The starting design was an antibody Fv set against a CRM domain-containing protein from Desulfurococcaceae, with both chains reaching a patch of helices and loops. Every structure and outcome here was computed, and none was checked by experiment.

Target sequence (possibly one domain of the protein): MRKKERKVGEVLSEPARVRLGKNGINENVLNEIKRHLDEEKIIKVKVLKSLIKMGYEVNQVAEEVASALNAEIIDVRGHTFTLRSKPKRS

Starting Fv, numbered sequentially along each chain: VH: EVQLVESGGGLVQPGGSLRLSCAASGFTLSSYVMHWVRQAPGKGLEWVGAILASDGITNYADSVKGRFTISADTSKNTAYLQMNSLRAEDTAVYYCARLEKVGSTRFFDYWGQGTLVTVSS VL: DIQMTQSPSSLSASVGDRVTITCRASQVILKYLAWYQQKPGKAPKLLIYAASSLQSGVPSRFSGSGSGTDFTLTISSLQPEDFATYYCQQDFLASFTFGQGTKVEIK

Heavy-chain CDR-H1 and CDR-H2 covered target K53 and M54, with CDR-H2 also reaching K22 and N23. CDR-H3 lay across target G55 to E64, while the light chain gathered around the helix carrying E64. Each step was compared with the baseline, meaning the best design up to that point.

Step 1, heavy-chain S104R with light-chain L30S and L93F, was predicted to be very unfavorable for binding. Heavy-chain S104 had met target Q60, light-chain L30 had rested against E63 and S67, and light-chain L93 had nestled among I25, E64 and V65. The model could not place the variant reliably. A phenyl ring may have crowded the leucine's site, but three simultaneous changes left the cause open.

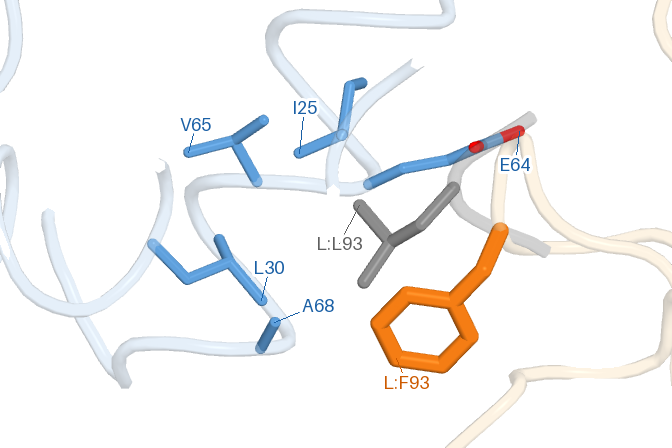
Light-chain L93F laid onto the earlier pose near target I25, E64 and V65, with the old side chain gray, the new one orange and target residues blue. Dashes in these pictures mark polar contacts in a single prediction; some don't hold up in repeat predictions, and the text doesn't count them.

The light-chain F96L variant of step 2 was dropped, with much worse predicted binding. This CDR-L3 phenylalanine had only grazed target Y56, so its contacts hardly explained why the pose became uncertain. Perhaps the ring supported the neighboring loops.

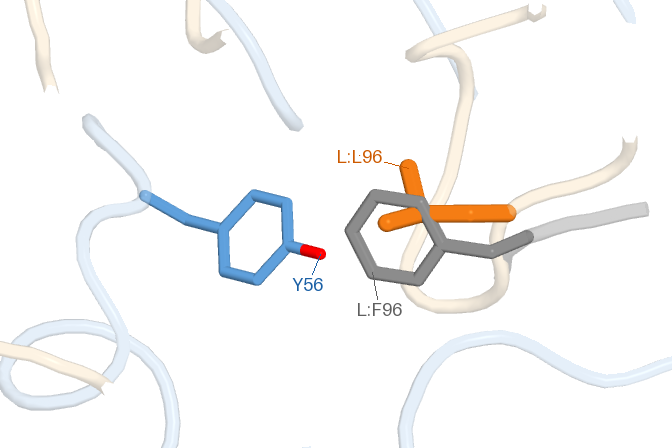
Light-chain F96L beside target Y56.

From what the model said, light-chain L30F in step 3 likely diminished binding sharply. The CDR-L1 leucine had lain against target E63 and S67, and no dependable pose emerged with phenylalanine. That helix surface may have been a poor fit for a broad, rigid ring.

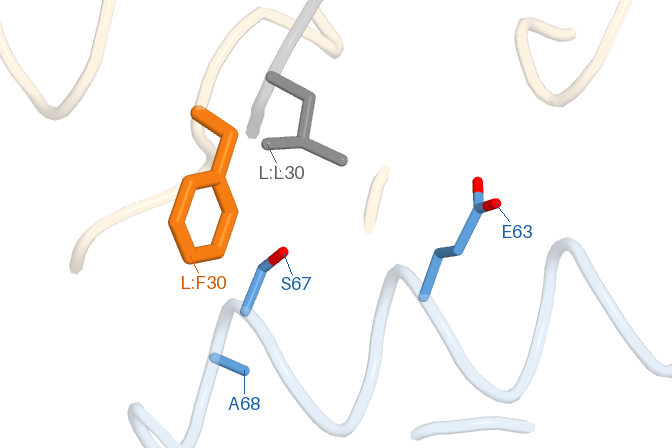
Light-chain L30F near target E63, S67 and A68.

For step 4, my guess from the prediction was that heavy-chain S104K with light-chain Y32R and F92K weakened binding greatly. Both light-chain aromatics had leaned on target E64, and the serine on Q60. Positive charges might seem suited to an acidic helix, but the model found no convincing arrangement, possibly because the rings' shape mattered more.

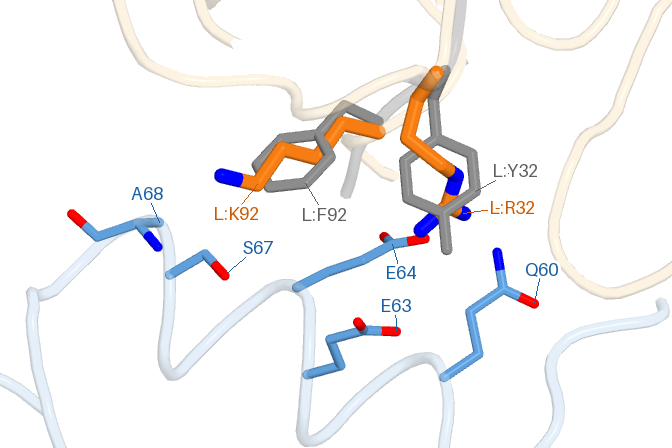
Light-chain F92K and Y32R laid onto the earlier pose near target Q60, E63 and E64.

When heavy-chain V33I and S104N and light-chain D91S were applied in step 5, predicted binding went up. In the heavy chain, I33 kept the CDR-H1 contact with target M54, and N104 stayed against Q60 without the old backbone hydrogen bond. Heavy-chain R106 traded its bond to Q60 for one to the G55 backbone. Heavy-chain K101 lost its salt bridge to E57, and light-chain L30 left E63.

Neither residue at light-chain 91 touched the target steadily, though removing a negative charge near an acidic helix could have helped. No single mutation could take the credit, and all three entered the baseline.

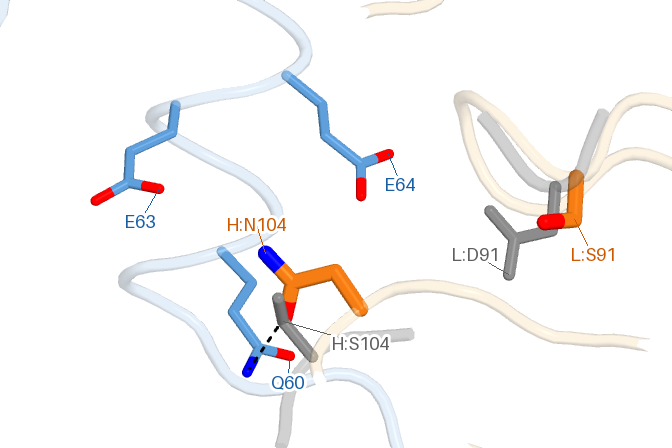
Heavy-chain S104N and light-chain D91S with target Q60, E63 and E64.

With light-chain L30M and S95T in place at step 6, the modelled binder appeared to outbind the baseline. The leucine had by then only brushed target S67, whereas methionine lay against both E64 and S67. Its flexible, unbranched chain plausibly followed the helix better than leucine or phenylalanine. Light-chain T95 added a faint touch on I25, and light-chain Y32 gained a hydrogen bond to E64. Both mutations were carried forward.

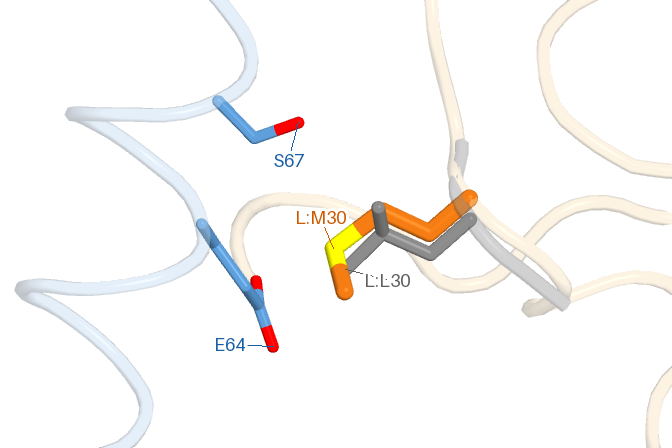
Light-chain L30M beside target E64 and S67.

Step 7, heavy-chain I57L with light-chain Y32R and L93F, had a strongly unfavorable predicted effect. Heavy-chain I57 had spanned target K22, K53 and M54, and light-chain Y32 had bonded to E64. Light-chain L93 had touched target I25, L30, E64 and V65, with backbone hydrogen bonds to I25 and E64. Disturbing three well-connected positions together left no trustworthy pose.

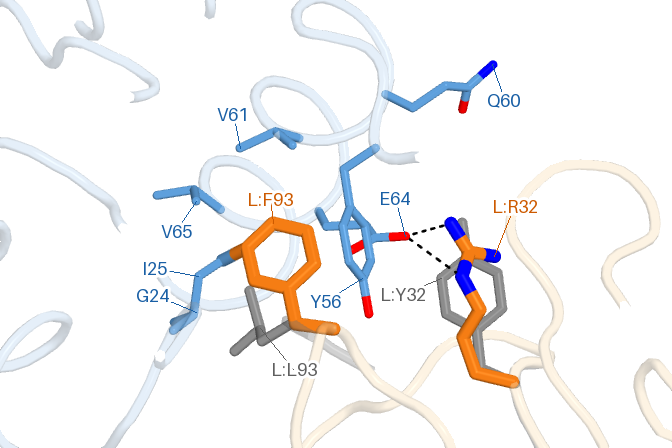
Light-chain L93F and Y32R near target I25, V61, E64 and V65.

The step 8 variant, heavy-chain L52F plus I57L, was predicted to bind worse and was dropped. Both original CDR-H2 residues had contacted target K53 and M54. F52 merely skimmed K53, while L57 kept K53 but lost K22 and M54. Both replacements were still hydrophobic, which suggested that this surface needed a particular shape as well.

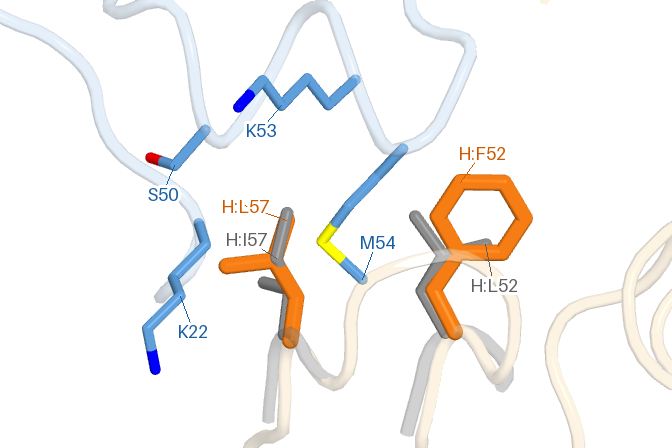
Heavy-chain I57L and L52F near target K22, K53 and M54.

According to the model, heavy-chain R106Q with light-chain L93S in step 9 likely cut binding severely. The CDR-H3 arginine had lain along target Y56 and hydrogen-bonded to it and to the G55 backbone. Glutamine offered less reach, and serine could hardly fill the leucine's nonpolar site around target I25 and V65. Either loss might have explained the unresolved pose.

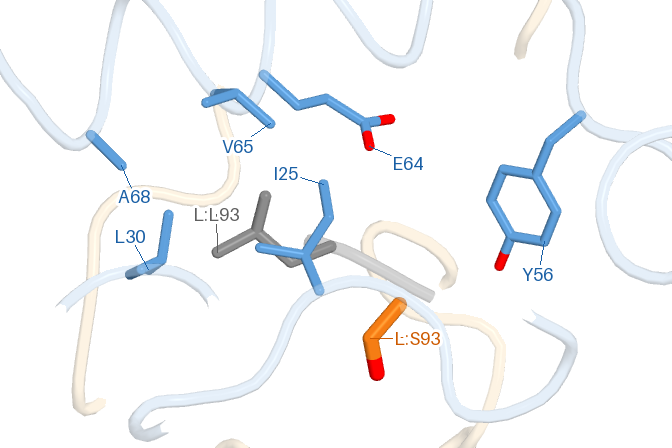
Light-chain L93S among target I25, L30, E64 and V65.

My reading of the step 10 prediction was that heavy-chain L52F alone weakened binding greatly. The ring again lost target M54 and scarcely reached K53, and the salt bridge from heavy-chain D55 to K53 disappeared. The extra bulk probably disturbed how CDR-H2 sat. The contacts did not make clear why this fared worse than the pairing with I57L.

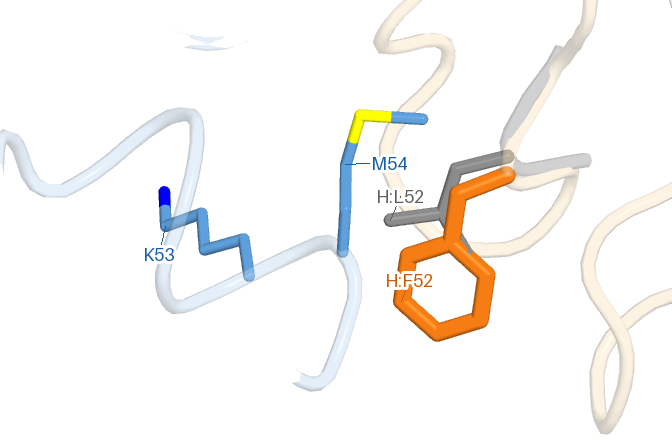
Heavy-chain L52F beside target K53 and M54.

Once heavy-chain I33L and D55T and light-chain F92T were applied in step 11, expected binding went far down. In the baseline these positions had supplied a contact with target M54, the salt bridge to K53, and an aromatic face against E64 and A68. Threonine could replace neither the charge nor the ring, which may be why the placement became unreliable.

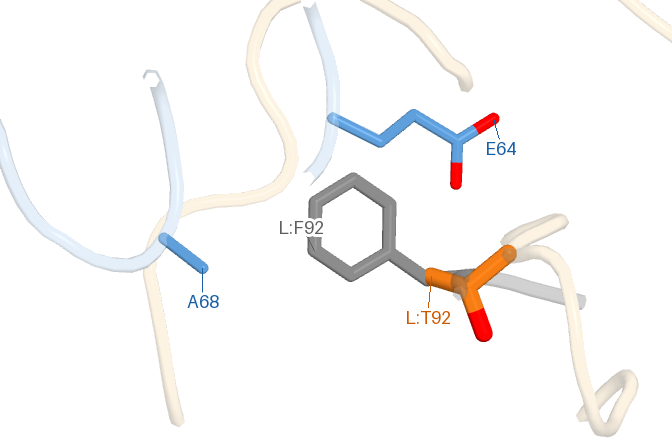
Light-chain F92T near target E64 and A68.

With heavy-chain T58Q and R106Y in step 12, the binder appeared to underperform the baseline in the model. Q58 kept the backbone hydrogen bond to target K22. Y106 still lay against Y56 and bonded to the M54 and G55 backbones, but lacked arginine's hydrogen bond to Y56. Heavy-chain K101 gained a bond to Q60, while light-chain Y32 lost its bond to E64. The new bonds apparently did not make up for what was lost.

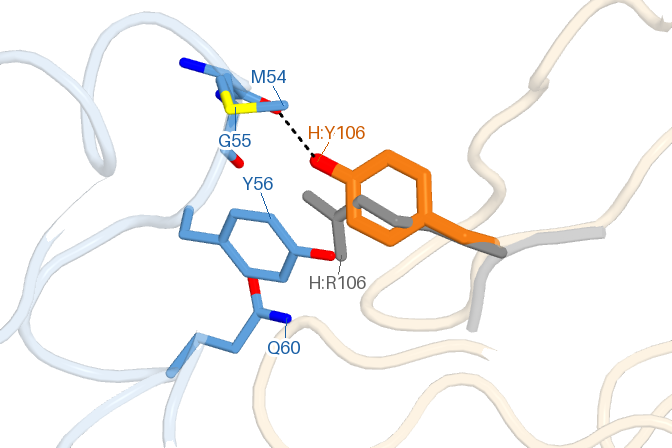
Heavy-chain R106Y with target M54, G55, Y56 and Q60.

Step 13, heavy-chain I57N with N59Y, came out as unfavorable for predicted binding. N57 kept only a marginal touch on target K53, giving up K22 and M54. Y59 reached those two residues, but sacrificed asparagine's hydrogen bond to the K22 backbone. Moving the nonpolar bulk along CDR-H2 seemed a poor trade.

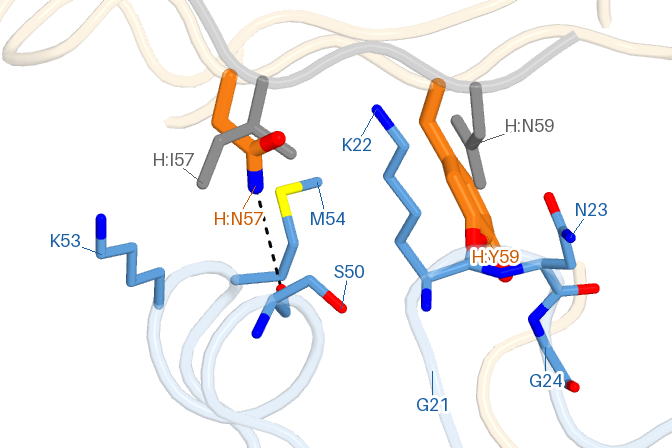
Heavy-chain N59Y and I57N near target K22, N23, K53 and M54.

The step 14 variant, heavy-chain V102I with light-chain F92L and T95S, was computed to bind much worse and was discarded. Heavy-chain V102 had made no consistent target contact, and light-chain T95 only a slight one with I25. Losing the ring against target E64 and A68 was therefore my main suspect, though no dependable pose was available to check.

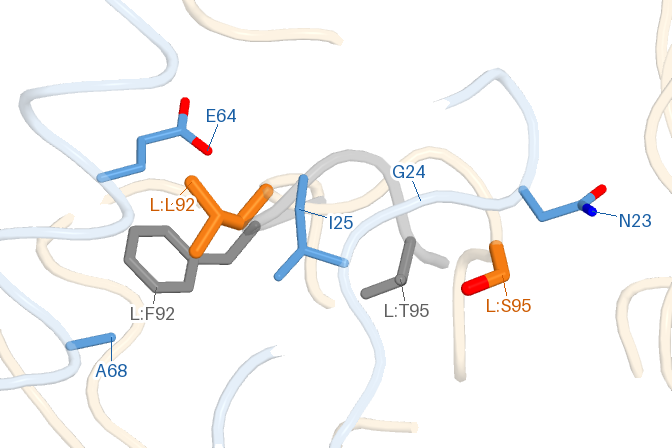
Light-chain F92L and T95S laid onto the earlier pose near target I25, E64 and A68.

Going by the model, heavy-chain R106M with light-chain F92I in step 15 likely reduced binding heavily. Methionine could not reproduce arginine's side-chain hydrogen bonds to target G55 and Y56, and isoleucine offered no flat face to E64 and A68. The complex was again left without a credible arrangement.

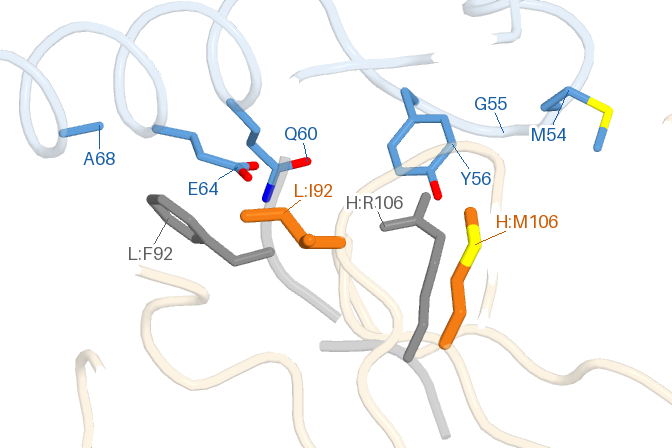
Heavy-chain R106M and light-chain F92I with target G55, Y56, E64 and A68.

For step 16, my guess from the modelling was that light-chain Y32S, F92K and A94I weakened binding drastically. They removed both aromatics from target E64 and put a branched side chain where a small alanine had met Y56. Lost contact and crowding were both plausible, but the pose was too uncertain to separate them.

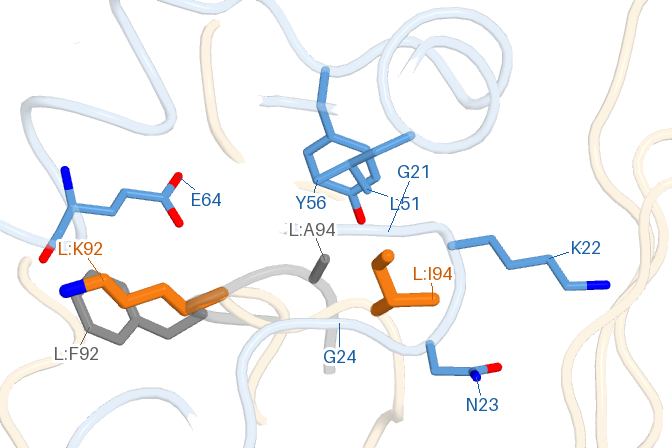
Light-chain A94I and F92K laid onto the earlier pose near target N23, Y56 and E64.

When heavy-chain F107Y was applied in step 17, predicted binding went up, and it joined the baseline. Neither ring contacted the target steadily, so direct contacts did not explain the gain. The added hydroxyl may have helped settle CDR-H3.

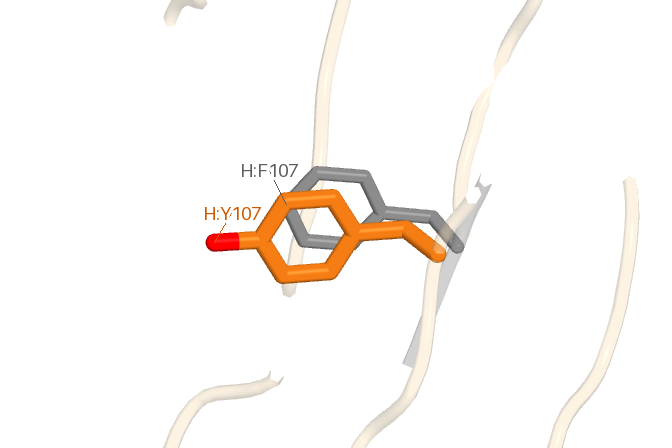
Heavy-chain F107Y, with no target residue close enough to be drawn.

That design was the overall best, predicted to bind far better than the start and with a confidently modelled interface. It carried heavy-chain V33I, S104N and F107Y and light-chain L30M, D91S and S95T. In its structure, heavy-chain N104 hydrogen-bonded to target E64, Q60 and the E57 backbone, and light-chain D1 reached E27.

Final Fv: VH: EVQLVESGGGLVQPGGSLRLSCAASGFTLSSYIMHWVRQAPGKGLEWVGAILASDGITNYADSVKGRFTISADTSKNTAYLQMNSLRAEDTAVYYCARLEKVGNTRYFDYWGQGTLVTVSS VL: DIQMTQSPSSLSASVGDRVTITCRASQVIMKYLAWYQQKPGKAPKLLIYAASSLQSGVPSRFSGSGSGTDFTLTISSLQPEDFATYYCQQSFLATFTFGQGTKVEIK

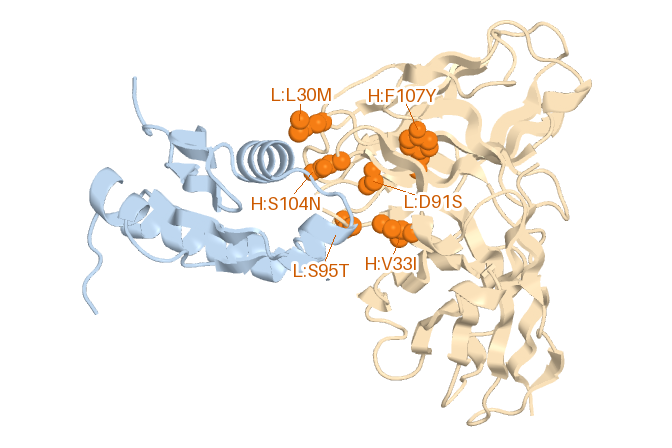
The whole final complex, with the target pale blue, the binder pale orange and side chains that differ from the start as orange spheres.

For the heavy chain, the predictions favored aliphatic I33, L52 and I57 over target K53 and M54, with acidic D55 pairing with K53 and N59 bonding to the K22 backbone. They favored a compact polar residue at 104 beside target Q60, a long hydrogen-bond donor, R106, along G55 and Y56, and tyrosine at 107 away from the target.

For the light chain, they favored flexible M30 and aromatic Y32 and F92 around target E64, L93 in the nonpolar site by I25 and V65, and small A94 and aromatic F96 near Y56. The clearest things to avoid, each tested alone, were phenylalanine at heavy-chain 52 or light-chain 30 and leucine at light-chain 96. Every variant that replaced light-chain Y32, F92 or L93 or heavy-chain I57 or R106 also lost ground in the predictions, as did those adding positive charge near the acidic helix, though those changes always came in combinations.